# Shaping a minibinder against TsaE

A phenylalanine on a surface loop is the landmark of this site on TsaE, a bacterial protein involved in the threonylcarbamoyladenosine modification of tRNA. The binder is a helical miniprotein of 63 residues.

Target sequence: MKLAEKNMSTNWVSHSVADTHKLAGSIASYIRPGDVLALCGTLASGKTTFVQGLCKSLGVSAPVNSPTFTLINEYSGKFPIYHFDCYRLESEEELFSLGYEEYFYGEGVVLIEWADRIRSLLPDYSIALTFHHDFSQETSRKIILECQDARQELCDSLL

Starting binder: MPKFKTPDEAYEAILKLAFKFGKAKKLSEAEEKEAEKAAEELMKFESEEEREKYVKEFFEKLQ

All structures and outcomes here come from computation, and none was measured in an experiment. Each trial edits the incumbent, the best design so far, and is compared with it.

## Contacts along the binder's helices

What does D8T/E32T do to the starting design? It is predicted to weaken binding greatly. The binder's D8, in helix 1, hydrogen-bonds to the backbone of the target's A44, while E32, in helix 3, only grazes the target's T42. The variant has no reliable placement. Threonine may be a poorer partner for that backbone than aspartate, but either edit could be responsible, and neither is kept.

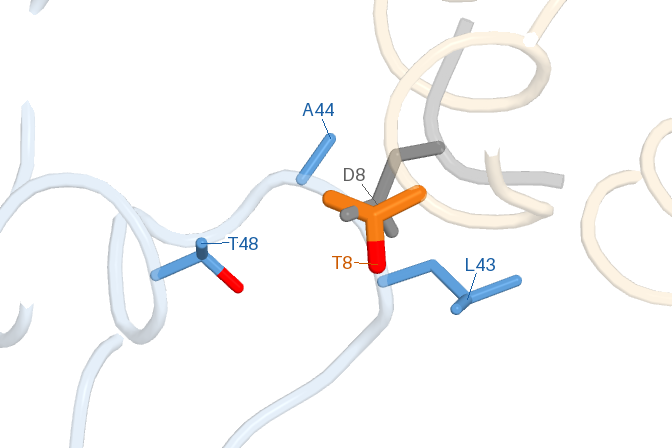
D8T beside the target's L43, A44 and T48, with the old side chain gray, the new one orange and target residues blue. The close-ups each come from a single predicted structure, whose polar contacts are dashed; some don't hold up in repeat predictions, and the text doesn't count them.

How does F19Y/L27E fare? The variant is predicted to bind far worse, with no convincing pose. F19, in helix 1, lies against the target's F135, Q137 and E138, and L27, in helix 2, also rests on F135, the landmark phenylalanine. Adding a hydroxyl and a charge plausibly spoils a nonpolar seat for that ring. Both edits are dropped.

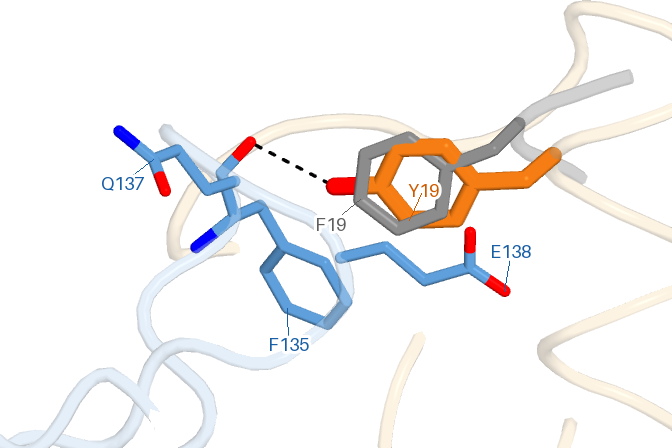
F19Y with the target's F135, Q137 and E138.

What comes of K16R/E36Q? The pair is expected to reduce affinity sharply and is set aside. K16, in helix 1, leans on the target's E138, and E36, in helix 3, on the target's L43. Both edits look mild, one keeping a charge and the other a shape, yet the binder no longer settles in a dependable position. The old contacts do not explain why.

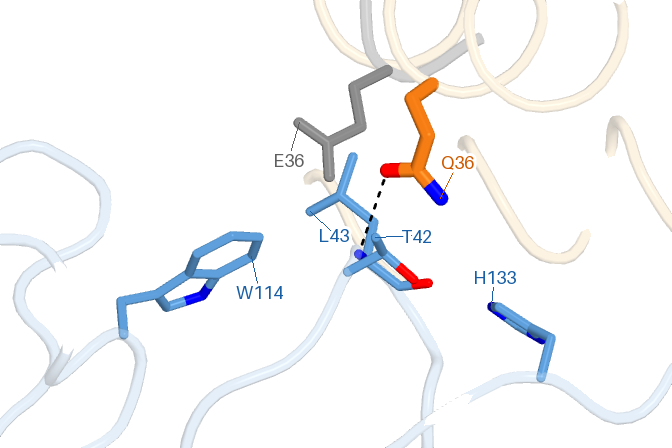
E36Q among the target's T42, L43, W114 and H133.

What about S28E/F45M? This pair is predicted to strengthen binding and gives a new incumbent. S28, in helix 2, has no lasting contact, whereas the longer glutamate reaches the target's F135, presumably with its methylene groups. Binder position 45, in a loop, stays off the target before and after. Meanwhile the binder's L15 trades contact with the target's H133 for E138. The added packing could account for the gain, though neither edit is tested alone.

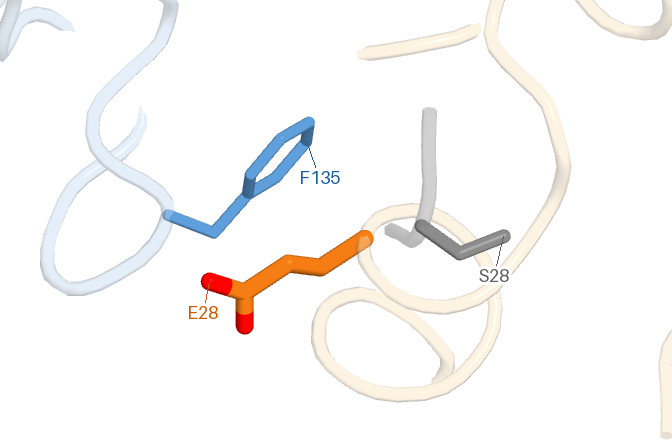
S28E and the target's F135, with the old binder laid onto the new pose.

## The target's loops and the binder's periphery

How does L15R/A24P compare? It is predicted to bind worse, so the incumbent stays. L15, in helix 1, sits against the target's F135 and E138. Arginine keeps those contacts and hydrogen-bonds to the target's H133 and the backbone of D134, Q137, E138 and S140, but comes close to the like-charged R141. P24 rests on F135, which alanine only brushes.

The binder's E12 also leaves the target's A44, forming a salt bridge with R141 near the negative E138. Charge repulsion, or proline straining helix 2, may outweigh the new bonds.

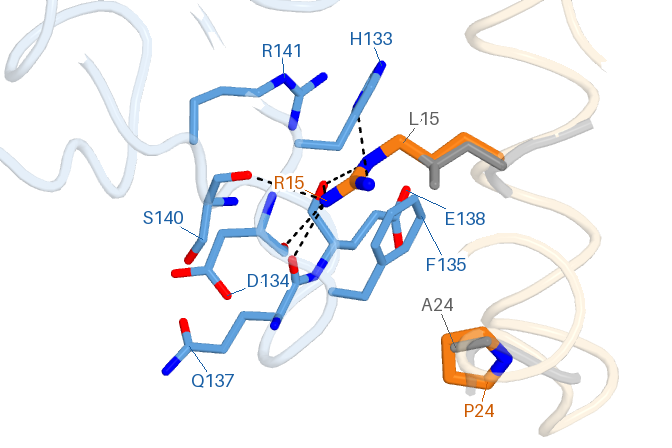
L15R/A24P with the target's H133, D134, F135, Q137, E138, S140 and R141.

What follows from A30L/A39Q? A large loss of affinity is expected, and the pair is dropped. Loop position 30 makes no steady contact as either residue. A39, in helix 3, just skims the target's L43; glutamine presses against L43 and hydrogen-bonds to the target's Y87, while the binder's E40 loses its own bond to Y87. The glutamine may be displacing a better partner, though this trial cannot separate the edits.

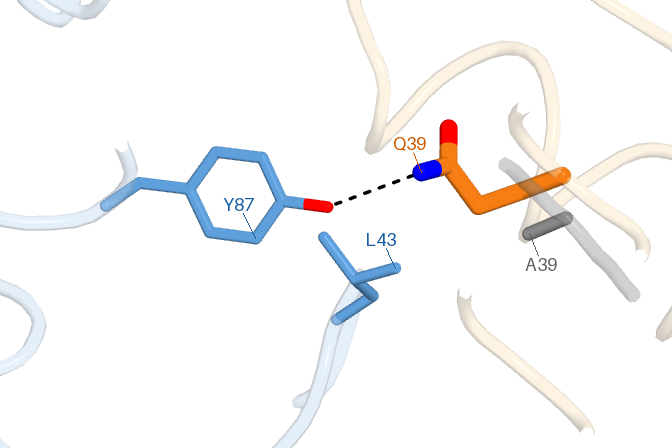
A39Q beside the target's L43 and Y87.

What is the effect of P2K? Predicted binding is about the same, and the edit is not adopted. Neither proline nor lysine at this spot near the binder's N-terminus holds on to the target, so the added charge has no evident partner.

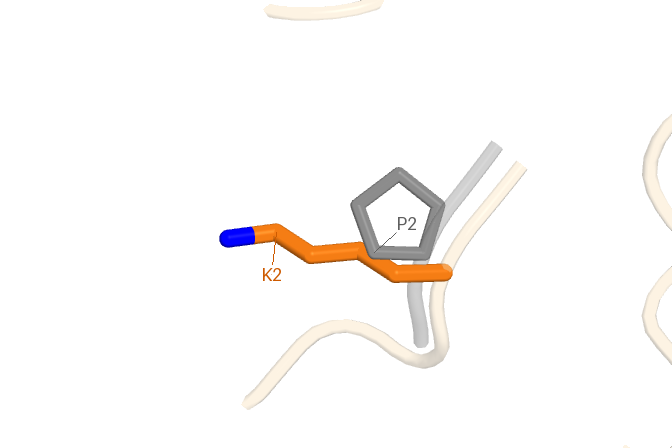
P2K, with no target residue close enough to be drawn.

## Around the target's F135

How does F19R/L27Y turn out? It is predicted to weaken binding severely and is discarded. The binder's F19 and L27 both cover the target's F135, and with them replaced no trustworthy pose emerges. Arginine might seem suited to the target's nearby E138, but it gives up a nonpolar ring, and tyrosine is bulkier than the leucine it replaces. Either could disturb the fit.

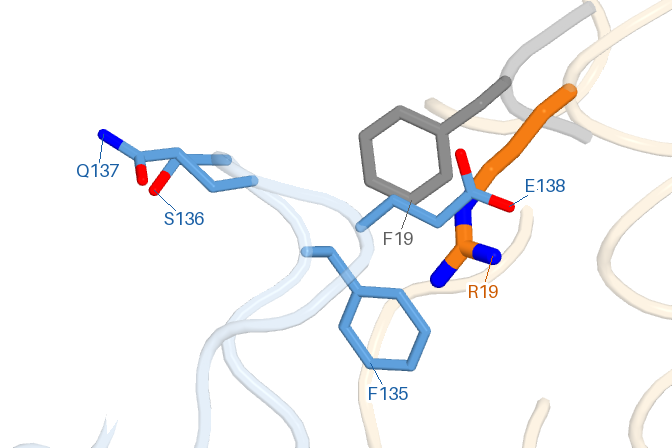
F19R with the target's F135, S136, Q137 and E138.

What does F19I do alone? The variant is predicted to bind far worse, and F19 stays. The phenyl ring spans the target's F135, Q137 and E138, whereas with isoleucine the binder's placement is uncertain. This single edit suggests that being hydrophobic is not enough here, and that the ring's reach or flatness matters.

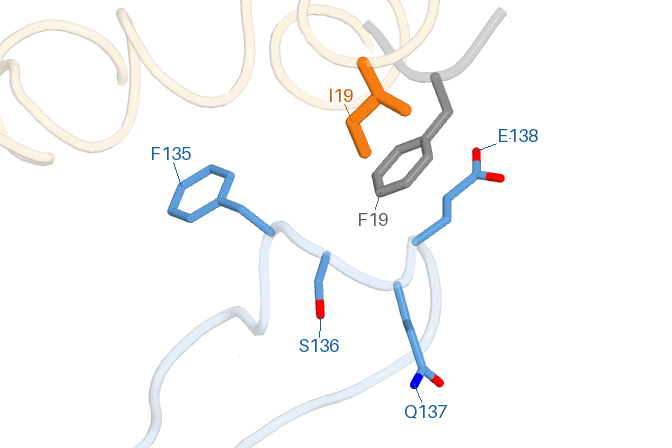
F19I beside the target's F135, S136, Q137 and E138.

And F19V? It is expected to reduce affinity greatly, again without a credible pose, and is not kept. Valine is smaller than isoleucine and, like it, branches next to the backbone, which suits a helix poorly. It probably cannot cover the stretch of target loop that phenylalanine does.

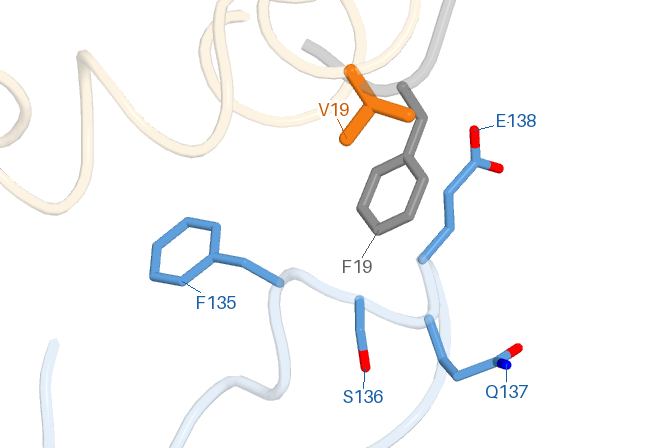
F19V near the target's F135, S136, Q137 and E138.

## Helix 1 and its neighbours

What happens with P7K/F19M? Binding is predicted to be far weaker, and the incumbent stands. P7, early in helix 1, nestles against the target's L43 and Y87. Lysine puts a flexible, charged chain in its place, while methionine removes the ring that meets the target's F135. No well-defined complex results. Since other replacements of F19 suffice for such a loss, this says little about P7 itself.

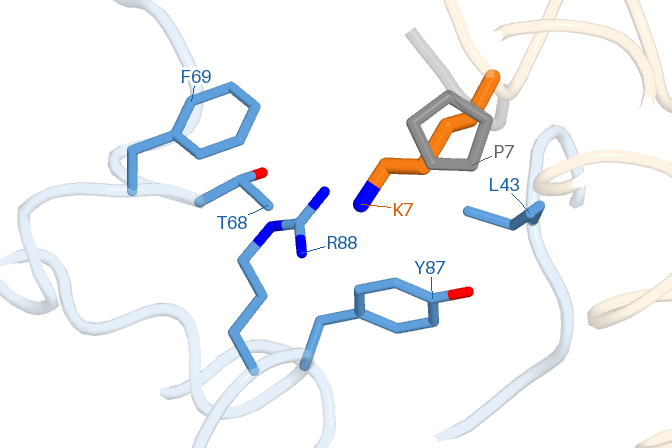
P7K among the target's L43, T68, F69, Y87 and R88.

Where does E12V/A24M lead? The pair is predicted to bind much worse and is dropped. E12, in helix 1, lies on the target's A44, and A24 makes glancing contact with the target's F135. The variant cannot be placed with confidence. Valine may fit the helix poorly, or methionine may sit awkwardly by the ring, but the contacts do not decide the matter.

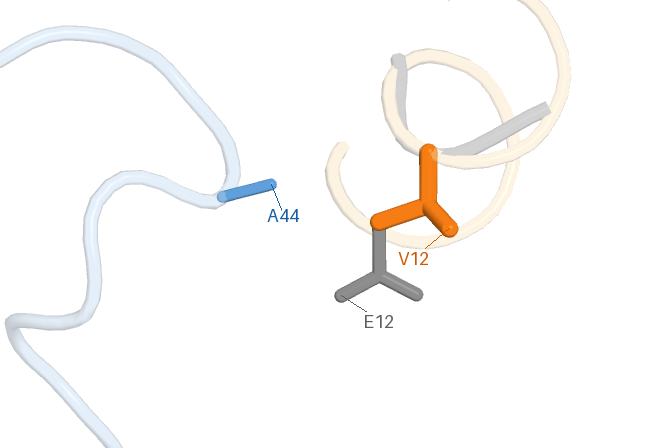
E12V next to the target's A44.

How does L15R/A24Y do? Expected affinity is essentially unchanged, so the incumbent remains. R15 again hydrogen-bonds to the target's H133 and loop backbone, close to the positive R141, and Y24 lies on the target's F135. The binder's E12 forms a salt bridge with R141, while its K16 loses the target's E138.

This variant differs from L15R/A24P only at position 24, so tyrosine appears to suit that spot better than proline when R15 is present. Even so, the extra hydrogen bonds bring no net predicted gain.

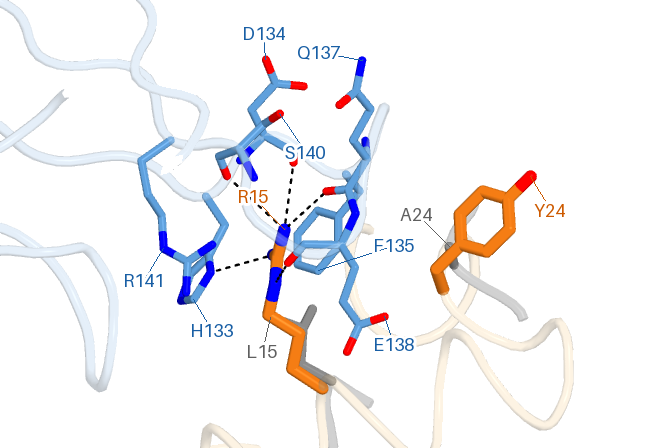
L15R/A24Y with the target's H133, D134, F135, Q137, E138, S140 and R141.

What results from Y11M/A39Q? It is predicted to weaken binding markedly, leaves the pose unresolved and is not retained. Y11, in helix 1, links separate parts of the site, touching the target's L43, A44 and H133. Methionine lacks its broad ring. However, A39Q, beside the target's L43, also belongs to an earlier unfavorable pair, so the loss cannot be pinned on Y11M.

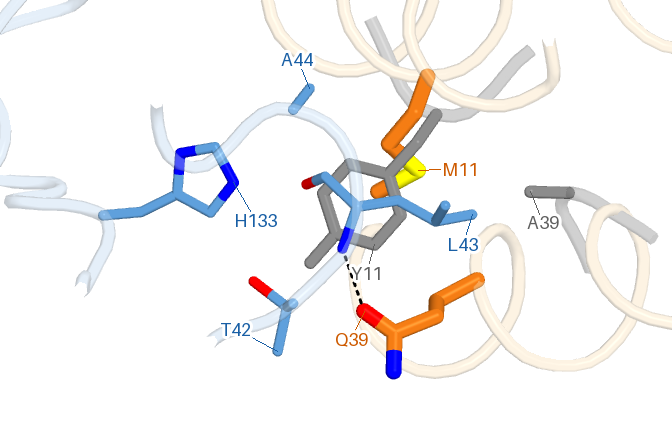
Y11M/A39Q with the target's T42, L43, A44 and H133.

## The leucines facing F135

What does L27T bring? The variant is predicted to bind far worse, with no dependable pose, so L27 stays. Leucine offers the target's F135 a nonpolar surface, and threonine is shorter and partly polar. Together with the glutamate and tyrosine variants, this suggests a need for both leucine's size and its greasiness, though only threonine is tested alone.

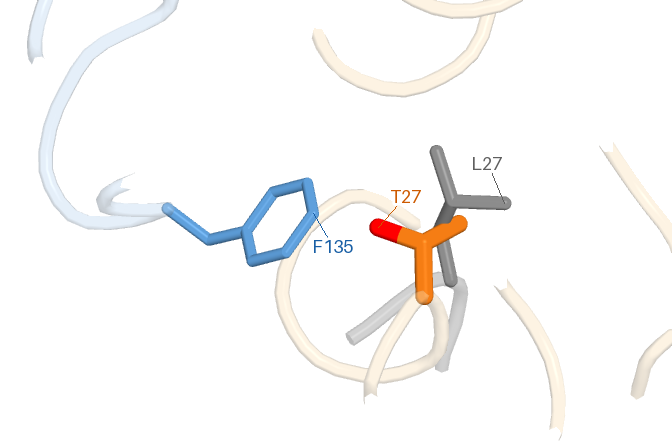
L27T beside the target's F135.

How about L15D? A steep drop in affinity is expected, and the edit is dropped. L15 lies against the target's F135 and E138, and with aspartate the binder finds no clear seat. A short acid probably loses the packing and repels E138. Arginine, by comparison, has the opposite charge and a long stem that still reaches F135.

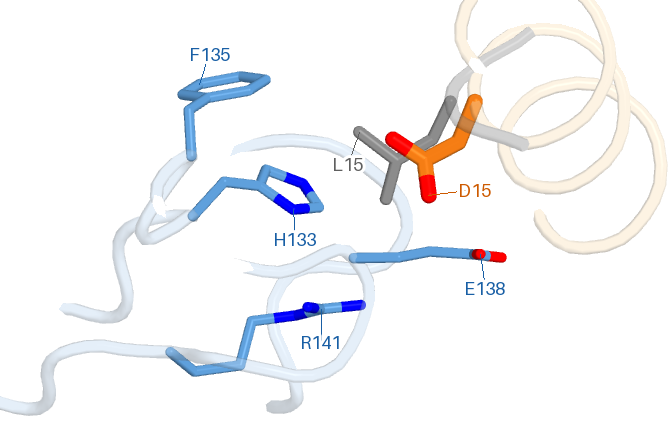
L15D with the target's H133, F135, E138 and R141, the variant laid onto the earlier design's pose.

## In and around helix 3

What does A30L do by itself? It is predicted to strengthen binding and is carried forward. This loop residue still has no steady contact with the target, but in helix 3 the binder's E36 now meets the target's W114, and E40 forms a salt bridge with the target's R88. The effect seems indirect, perhaps a shift in how the helix sits. It also points to A39Q as the liability in A30L/A39Q.

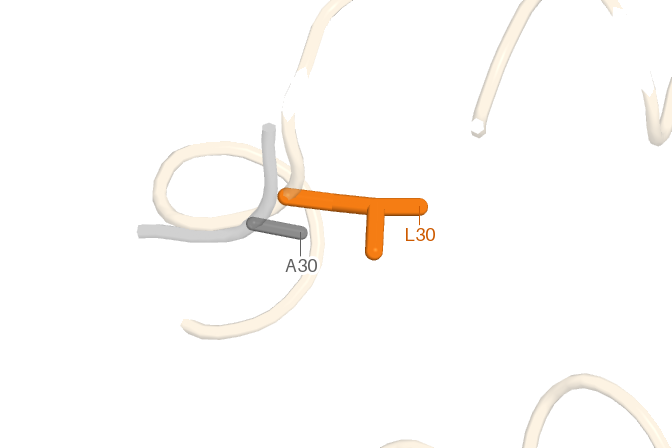
A30L, with no target residue near enough to be drawn.

What is the outcome of E12L/A38L? The pair is expected to enhance affinity, and the variant becomes the incumbent. L12 rests on the target's A44 as glutamate does, while position 38, in helix 3, stays clear of the target. The binder's D8 adds packing against A44, and E36 against the target's Y87.

Leucine is a natural partner for alanine's methyl group and suits a helix better than the valine tried earlier. Still, A38L could contribute indirectly, so the credit belongs to the pair.

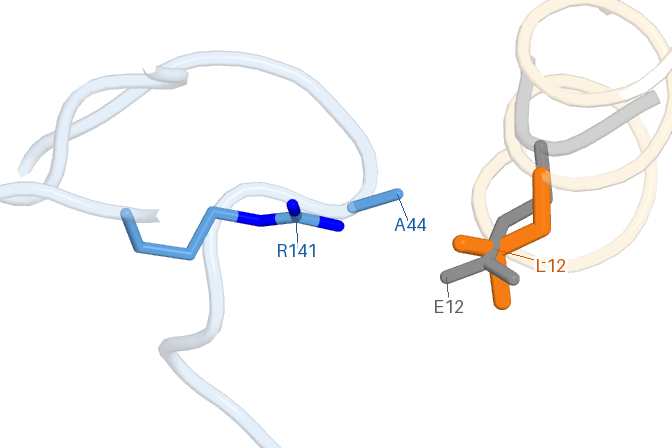
E12L with the target's A44 and R141.

## What TsaE wants from a binder

The best design carries E12L/S28E/A30L/A38L/F45M. It is predicted to bind far better than the starting design, and its modelled interface is confident.

Final binder: MPKFKTPDEAYLAILKLAFKFGKAKKLEELEEKEAEKLAEELMKMESEEEREKYVKEFFEKLQ

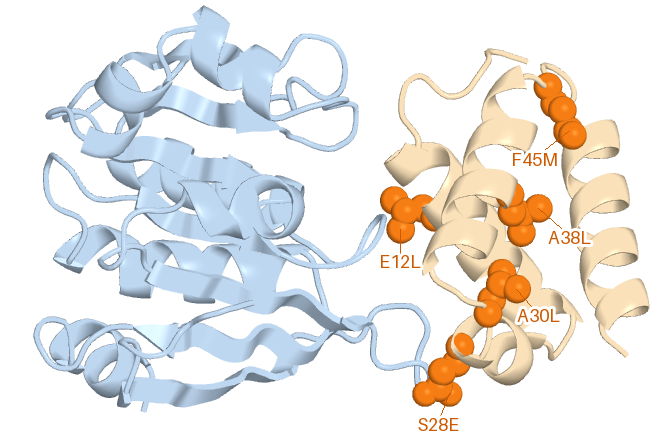
The whole final complex, with the target pale blue, the binder pale orange and side chains that differ from the start as orange spheres.

The predictions favor enclosing the target's F135 with the binder's L15, F19 and L27, with E28 alongside and K16 against the target's E138. The evidence is clearest for phenylalanine at 19 and leucine at 27, where every variant tried is predicted to bind far worse. Position 15 appears to need a side chain long enough to reach F135.

Around the target's L43, A44 and Y87, the favored design keeps a compact P7, an aromatic Y11 and a nonpolar L12. D8 hydrogen-bonds to the A44 backbone, despite the target's like-charged E113 nearby. From helix 3, E32 rests on the target's T42, E36 lies against L43 and Y87 and forms a salt bridge with R117, and E40 hydrogen-bonds to Y87. These preferences are less certain, since none of these positions is edited alone. Leucine at 30 is favored even without direct contact.

The predictions argue against small branched residues at binder positions 19 and 27, aspartate at 15, glutamine at 39 and probably proline at 24. They favor preserving the nonpolar fit around F135 over simply adding hydrogen bonds.